Student: The target is a MarR family EPS-associated transcriptional regulator from Pseudomonadota: MPPPDELDLHLLRELSADPATSQRSLARRLGVSVGRINFCLRALADKGWIKASNFRRSDHKWAYAYLMTPTGVEQKLRLTRAFLQRKTLEYDRLTAELANLRREVAELPANERE
The starting antibody Fv is: VH: QVQLQQSGPRLVRPSQTLSLTCAISGDSISNVAYYWSWIRQSPSRGLEWLGRTYLGFIQENDYAVSVKSRITVNPDTSRNQFTLQLNSVTPEDTALYYCARNIFDEEKFDIWGQGTLVTVSS VL: QSALTQPASVSGSPGQSITISCTGTSSNIGYSDWVSWYQQHPDKAPKVLLYEVSKRPSGVSSRFSGSKSGNTASLTISGLQAEDQADYHCSSVDSNEDTVFGGGTKLTVL

Structure prediction before any mutation:
């Protein structure tokens, strides 16, 4: 389960890419329950990071466009930097692990290296 | 226990508006776990989903392409009910109309109203 | 025309197993695992038997099972009983997120 700030970032990224998305589409794409999507959208709006306004998505459906506020843009950047830092640490750890595994393989008897 | 009780006229003239109401007891129309839907059944077309309303963070309504230009589904939170309005009806709209609760995350219609047979004729 | 094709009727004797097919396209049955089955007795509303292809709601007998392969879903009823005589409907969610139904299958228990 991702940390709460990671879900906020993923949600802000989805809304930035598709402001006209539906609550069902968000829940499906993020792999979380509809209850969690509703809670997160409410929390982002309460913090002033997003707003929603009515529009027609297609001839037979109504939906909202989600607008990111200036504060929301700033917070998305902050969360993006935090996510990048976390992924960089994971990359460094994996790189060190691969180096150890390569050394272990190089120390095997020659008849087992294949 | 959750129940859906339907009401509305059973005979409608061509070109008029078909209007049905579904009252919810034992649950709230605002429960974010559920869509509230209208489905009809006729011998020629079988079961046919017409549309739904969803009261989540924002209200979302979805309508079937076949009726999209003529249908409106309206939630009423104060009365805990939702309505179907189908405009410009023809005899092909004659059917048994059901309201139903649809579980959002599971896409199943688990609670159905009793059904209302609506005849469209002169 | 129904979006999903079911046989108009099937029959079986008590104790037998029968299978009802529901054939669609890559835009509905093939699109997702949101496939459901409903049982409908005369003059009654449909009752959900299966959802998400093979999941049974509480209170539904394990004699009902479901599967999907490609664009075809199947409902299997084992140990057929007289009360299983009913109409059976399949449903799916299509790529437009609309619910679509099959034409229905009348099951006769001989």
């Amino acid at each position: 389960m991702p940390p709460p700030d990671e879900l906020d970032l993923h949600l802000l990224r989805e809304l930035s890419a598709d402001p006209a998305t539906s609550q069902r589409s968000l829940a499906r794409r993020l792999g979380v329950s509809v209850g969690r999507i509703n809670f997160c959208l409410r929390a982002l709006a309460d913090k002033g990071w997003i707003k929603a306004s009515n529009f027609r998505r297609s001839d037979h459906k109504w939906a909202y466009a989600y607008l990111m506020t200036p504060t929301g843009v700033e917070q998305k950047l902050r969360l993006t930097r935090a996510f990048l830092q976390r992924k960089t640490l994971e990359y460094d750890r994996l790189t060190a692990e691969l180096a150890n595994l390569r050394r272990e393989v190089a120390e095997l008897p020659a008849n087992e290296r294949e | 226990q959750v129940q859906l009780q339907q009401s509305g006229p059973r005979l409608v003239r061509p070109s008029q508006t078909l209007s049905l109401t579904c009252a919810i007891s034992g649950d709230s129309i605002s429960n974010v776990a559920y869509y509230w839907s209208w489905i009809r059944q006729s011998p020629s077309r079988g079961l046919e989903w017409l549309g739904r309303t969803y009261l989540g963070f924002i209200q979302e309504n979805d309508y079937a392409v076949s009726v999209k230009s003529r249908i409106t589904v309206n939630p009423d939170t104060s009365r805990n009910q939702f309505t179907l309005q189908l405009n410009s009806v023809t005899p092909e709209d004659t059917a048994l109309y059901y309201c139903a609760r649809n579980i959002f995350d599971e896409e199943k219609f688990d609670i159905w109203g009793q059904g209302t047979l609506v005849t469209v004729s002169s | 025309q129904s979006a999903l094709t079911q046989p108009a009727s099937v029959s079986g004797s008590p104790g037998q197993s029968i299978t009802i097919s529901c054939t669609g396209t890559s835009s509905n049955i093939g699109y997702s695992d949101w496939v459901s089955w409903y049982q409908q007795h005369p003059d009654k509303a449909p009752k959900v038997l299966l959802y998400e292809v093979s999941k049974r709601p509480s209170g539904v007998s394990s004699r009902f099972s479901g599967s999907k392969s490609g664009n075809t879903a199947s409902l299997t009823i084992s140990g057929l009983q007289a009360e299983d005589q009913a109409d059976y409907h399949c449903s799916s969610v299509d790529s437009n997120e609309d619910t679509v139904f099959g034409g229905g299958t009348k099951l006769t228990v001989l």
Where do they meet?

Tutor: Every structure and outcome here is a computed prediction, with nothing measured at the bench. Numbering runs sequentially along each chain.

The site is mostly helical. In CDR-H2, heavy-chain F57 lies against target L41, R42, A45 and Y66, and heavy-chain I58 against target Y64, amid hydrogen bonds to target Q23 and N38. CDR-H3 covers target V34 and R24, while CDR-L1 reaches target R28.

Student: Is light-chain Y31Q/N96W expected to increase affinity for the target?

Tutor: No, a decrease is expected. Light-chain Y31 starts out hydrogen-bonded to target R28, and the light-chain N96 backbone to target K61. Glutamine may lack the reach, or tryptophan may be too bulky, but the mutant cannot be placed reliably, and neither mutation can be singled out.

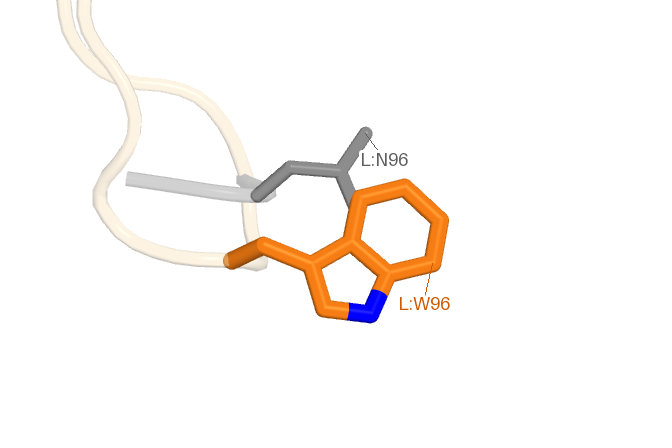
Light-chain N96W, with the old side chain gray and the new one orange; target residues, blue in close-ups, are too distant to appear here. Only one of the repeated predictions is pictured each time, with dashes for its possible hydrogen bonds; a bond that most other predictions lack is treated as absent in the text.

Student: How would you classify heavy-chain N61Q: enhancing, neutral or detrimental?

Tutor: Detrimental, by prediction. Heavy-chain N61 only grazes target W62, and the mutant's position is uncertain. The contacts don't explain why one extra methylene matters.

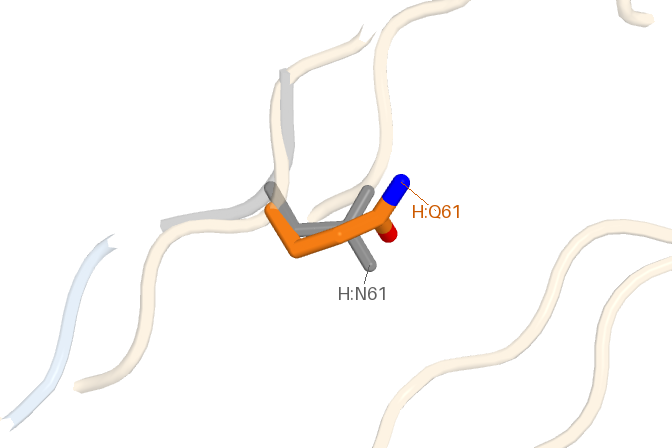
Heavy-chain N61Q, overlaid on the earlier design's pose, with no target residue near enough to draw.

Student: Would you estimate that heavy-chain G56R/E107R improves, impairs or maintains binding?

Tutor: It is predicted to impair binding severely. Heavy-chain G56 sits just within reach of target Q23, N38 and R42, and heavy-chain E107 forms a salt bridge with target R24. No dependable pose emerges, but the two arginines plausibly bring crowding and repulsion to an already positive surface.

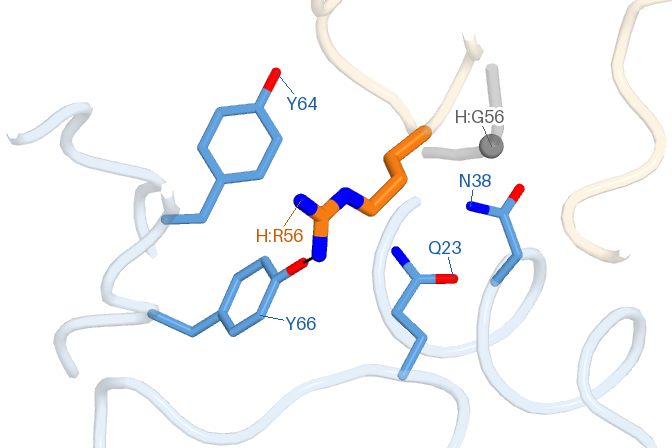
Heavy-chain G56R with target Q23, N38, Y64 and Y66.

Student: Should we expect higher affinity from heavy-chain F57Y/I58Y?

Tutor: No, a large decrease is expected. The original pair covers the patch around target L41, A45, Y64 and Y66, with both backbones bonded to target Q23. Larger, more polar tyrosines may fit poorly there, though the mutant gives no trustworthy structure to check.

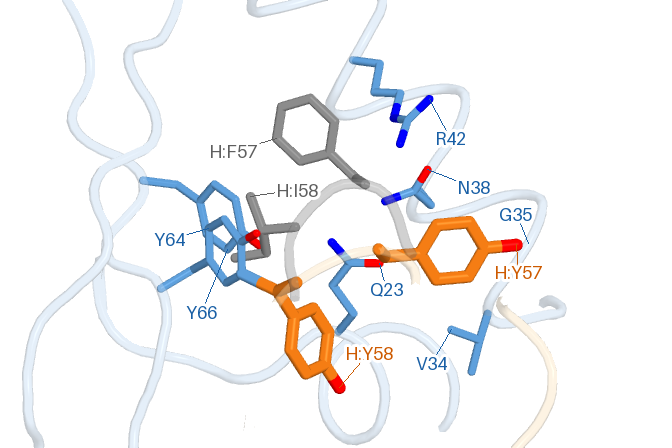
Heavy-chain F57Y/I58Y among target residues including Q23, N38, R42, Y64 and Y66.

Student: Is heavy-chain Y54G/D105K enhancing, neutral or detrimental?

Tutor: Strongly detrimental in the prediction, so the starting design remains the incumbent. Both original residues touch target V34; heavy-chain Y54 also hydrogen-bonds to target N38, and heavy-chain D105 to the target V34 backbone. The mutant's placement is unresolved, but glycine removes the ring and lysine cannot accept a hydrogen bond as aspartate does, so either could contribute.

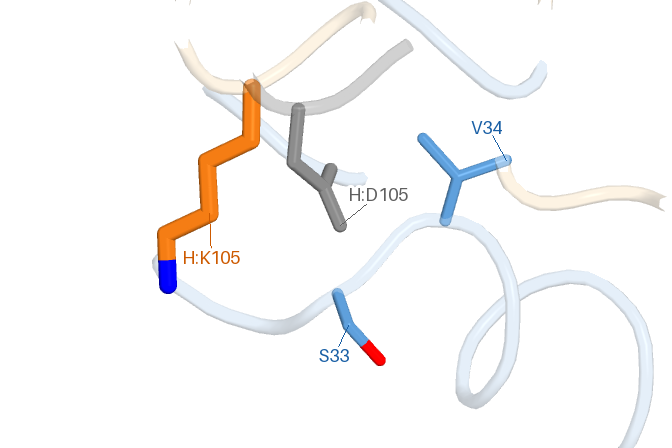
Heavy-chain D105K beside target S33 and V34.

Student: What is your estimate for light-chain W34Y?

Tutor: It likely improves binding, as modelled, and becomes the incumbent. Tryptophan rests against target R24 and R28, whereas tyrosine keeps only R28, and heavy-chain D105 gains contact with target S33. The smaller ring may let the neighbouring loops settle better.

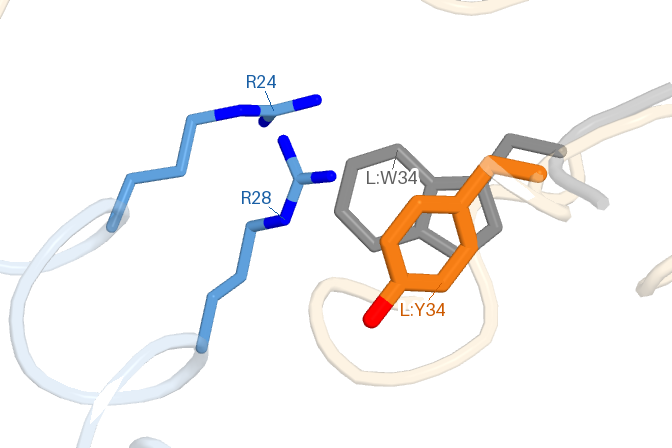
Light-chain W34Y with target R24 and R28.

Student: On that background, is light-chain D98L expected to raise affinity?

Tutor: No, little change is expected, and it is not kept. Light-chain D98 pairs with target K61 in the starting design but has no persistent contact in the incumbent, and leucine finds none either. Heavy-chain Y35 gains packing against target R24, without evident benefit.

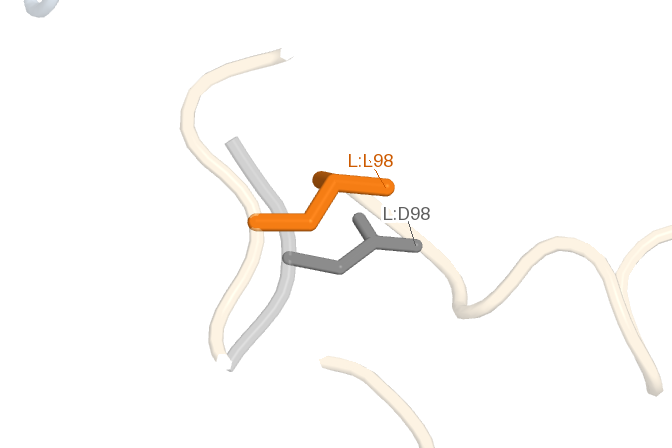
Light-chain D98L, with no target residue within drawing distance.

Student: How does heavy-chain E107D classify?

Tutor: Neutral by prediction, so glutamate stays. Both acids form the salt bridge with target R24, suggesting that charge matters more here than length.

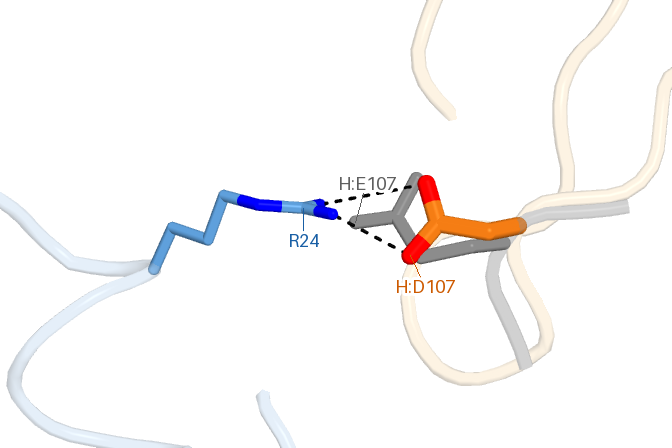
Heavy-chain E107D beside target R24.

Student: Does heavy-chain A33E/F104I improve, impair or maintain binding?

Tutor: It is predicted to improve binding, and both mutations join the incumbent. Heavy-chain position 33 only brushes target V34 before and after, while isoleucine keeps phenylalanine's contacts with target R24 and V34.

The shifts lie elsewhere. Heavy-chain Y35 trades a hydrogen bond to target R24 for packing, heavy-chain I58 reaches target Y66, and light-chain Y31 bonds to target R28. Packing is lost between heavy-chain Y54 and target V34, and between light-chain E97 and target R24. A better fit or added negative charge could be responsible; the two mutations are not separated.

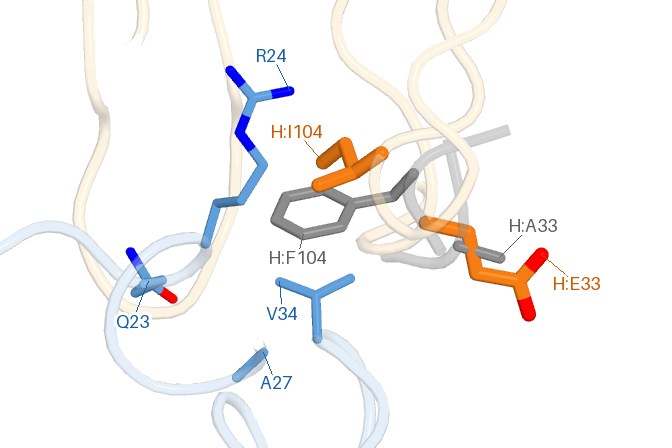
Heavy-chain A33E/F104I with target Q23, R24, A27 and V34.

Student: Is an increase in affinity expected from heavy-chain R52Q/I58L?

Tutor: No, a decrease is expected, and the incumbent stands. Glutamine removes a positive charge near target R24 and makes no lasting contact. Leucine keeps the backbone bond to target Q23 and the packing on target Y64 and Y66, adding target A52. Both look helpful on paper, so the contacts leave this loss unexplained.

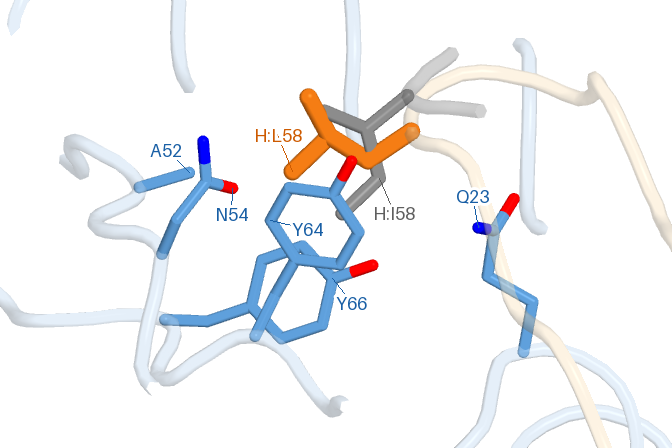
Heavy-chain I58L with target Q23, A52, N54, Y64 and Y66.

Student: Which class does heavy-chain N61F fall into?

Tutor: Neutral, as computed, and it is left behind. Neither side chain steadily touches the target, although the bond from light-chain Y31 to target R28 disappears. Given the earlier loss with glutamine, little contact does not guarantee that a position accepts anything.

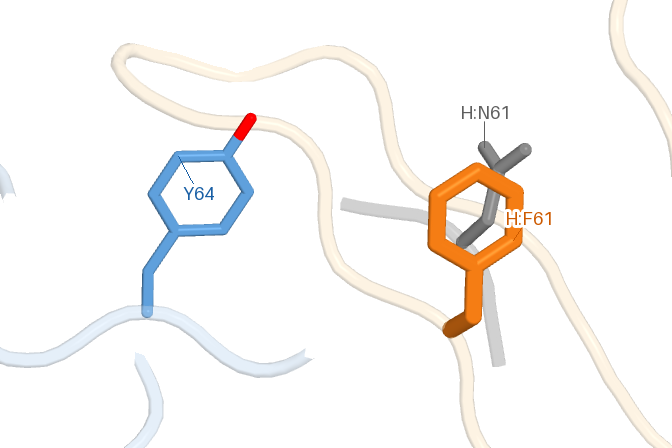
Heavy-chain N61F with target Y64.

Student: What would you estimate for heavy-chain Y35D?

Tutor: It likely improves predicted binding, and it is carried forward. Tyrosine leans on target R24, whereas aspartate forms a salt bridge with it, which plausibly explains the gain.

The surroundings adjust too. Target R28 gains a salt bridge with heavy-chain E107 and a bond to the heavy-chain I104 backbone, losing its bond to light-chain Y31. Target R24 gains packing with heavy-chain R52, losing packing with light-chain V93 and a salt bridge with light-chain E97.

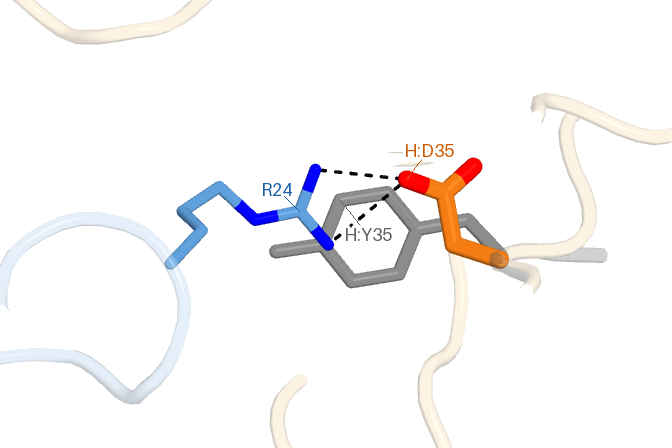
Heavy-chain Y35D beside target R24.

Student: Is heavy-chain Y34H/Y54F expected to bind more tightly?

Tutor: No, about the same affinity is expected, so the incumbent holds. Heavy-chain position 34 has no stable contact either way. At heavy-chain position 54, phenylalanine still touches target Q23 but loses target V34 and, lacking the hydroxyl, the bond to target N38.

Heavy-chain F57 and I58 give up their backbone bonds to target Q23 and gain target A52, with the isoleucine also exchanging target Y64 for S53. New packing may offset the lost bonds.

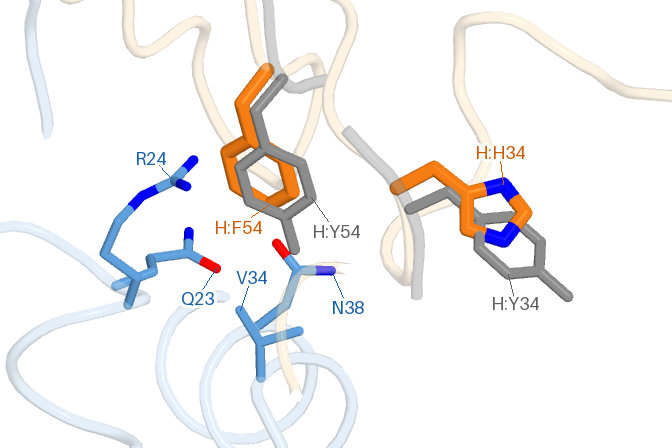
Heavy-chain Y34H/Y54F with target Q23, R24, V34 and N38.

Student: Would you call light-chain Y34Q enhancing, neutral or detrimental?

Tutor: Neutral in the prediction, so tyrosine stays. The ring lies against target R28, which glutamine hardly reaches. That suggests the earlier gain here owes more to removing tryptophan than to tyrosine's own packing.

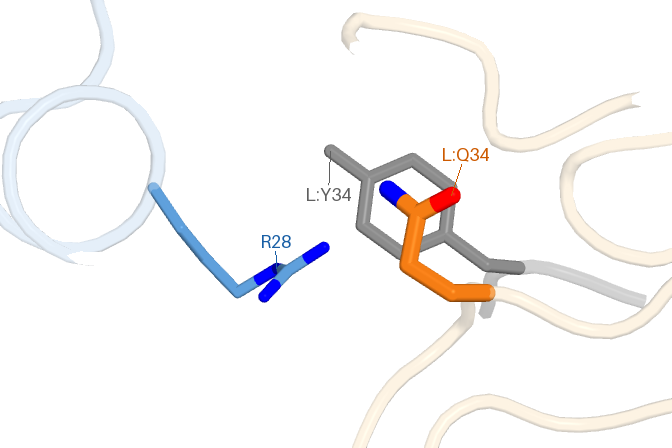
Light-chain Y34Q beside target R28.

Student: Is heavy-chain E33D likely to improve, impair or maintain binding?

Tutor: It is predicted to maintain binding, and the incumbent is unchanged. Glutamate skims target V34, and aspartate skims target V34 and G35. With the same charge and so little contact, a similar result is reasonable.

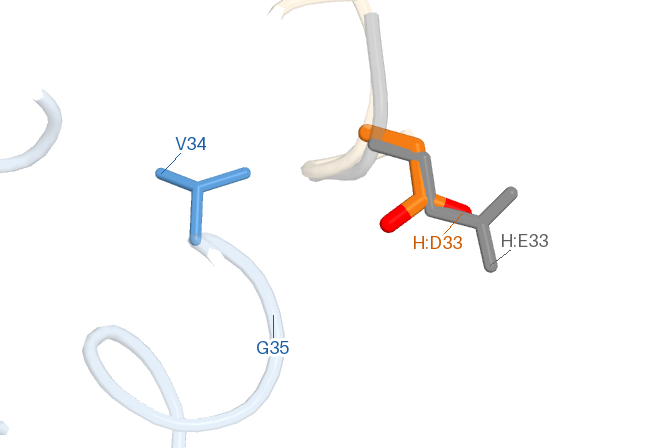
Heavy-chain E33D with target V34 and G35.

Student: Which design ranks highest overall?

Tutor: The one carrying light-chain W34Y and heavy-chain A33E/Y35D/F104I: VH: QVQLQQSGPRLVRPSQTLSLTCAISGDSISNVEYDWSWIRQSPSRGLEWLGRTYLGFIQENDYAVSVKSRITVNPDTSRNQFTLQLNSVTPEDTALYYCARNIIDEEKFDIWGQGTLVTVSS VL: QSALTQPASVSGSPGQSITISCTGTSSNIGYSDYVSWYQQHPDKAPKVLLYEVSKRPSGVSSRFSGSKSGNTASLTISGLQAEDQADYHCSSVDSNEDTVFGGGTKLTVL
Its predicted binding is far better than the starting design's, though confidence in the modelled interface is moderate.

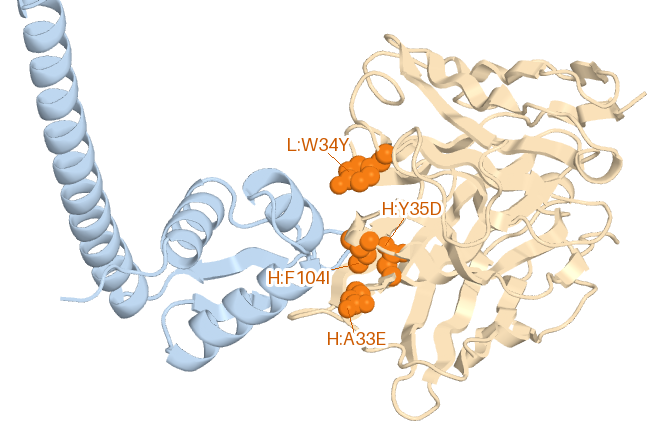
The whole final complex, with the target pale blue, the binder pale orange and side chains that differ from the start as orange spheres.

Student: So what does this target want from a binder?

Tutor: The predictions favor acids facing target R24 and R28: aspartate at heavy-chain 35 and either acid at heavy-chain 107, with light-chain E97 also pairing with target R28. Nearby, they prefer tyrosine to tryptophan at light-chain 34, where glutamine does about as well as tyrosine.

They also favor keeping hydrophobic heavy-chain F57 and I58 over target L41, A45, Y64 and Y66. Heavy-chain E60 and Y54 add hydrogen bonds to target Q23 and N38 respectively, although that tyrosine's hydroxyl appears dispensable. Around target V34, the best design uses hydrophobic heavy-chain I104 and the hydrogen-bond acceptor heavy-chain D105.

The changes to avoid most are heavy-chain G56R/E107R, F57Y/I58Y and Y54G/D105K. Each is judged only as a pair, but together they argue against adding positive charge at this site, and against enlarging or stripping away the CDR-H2 side chains that rest on the target.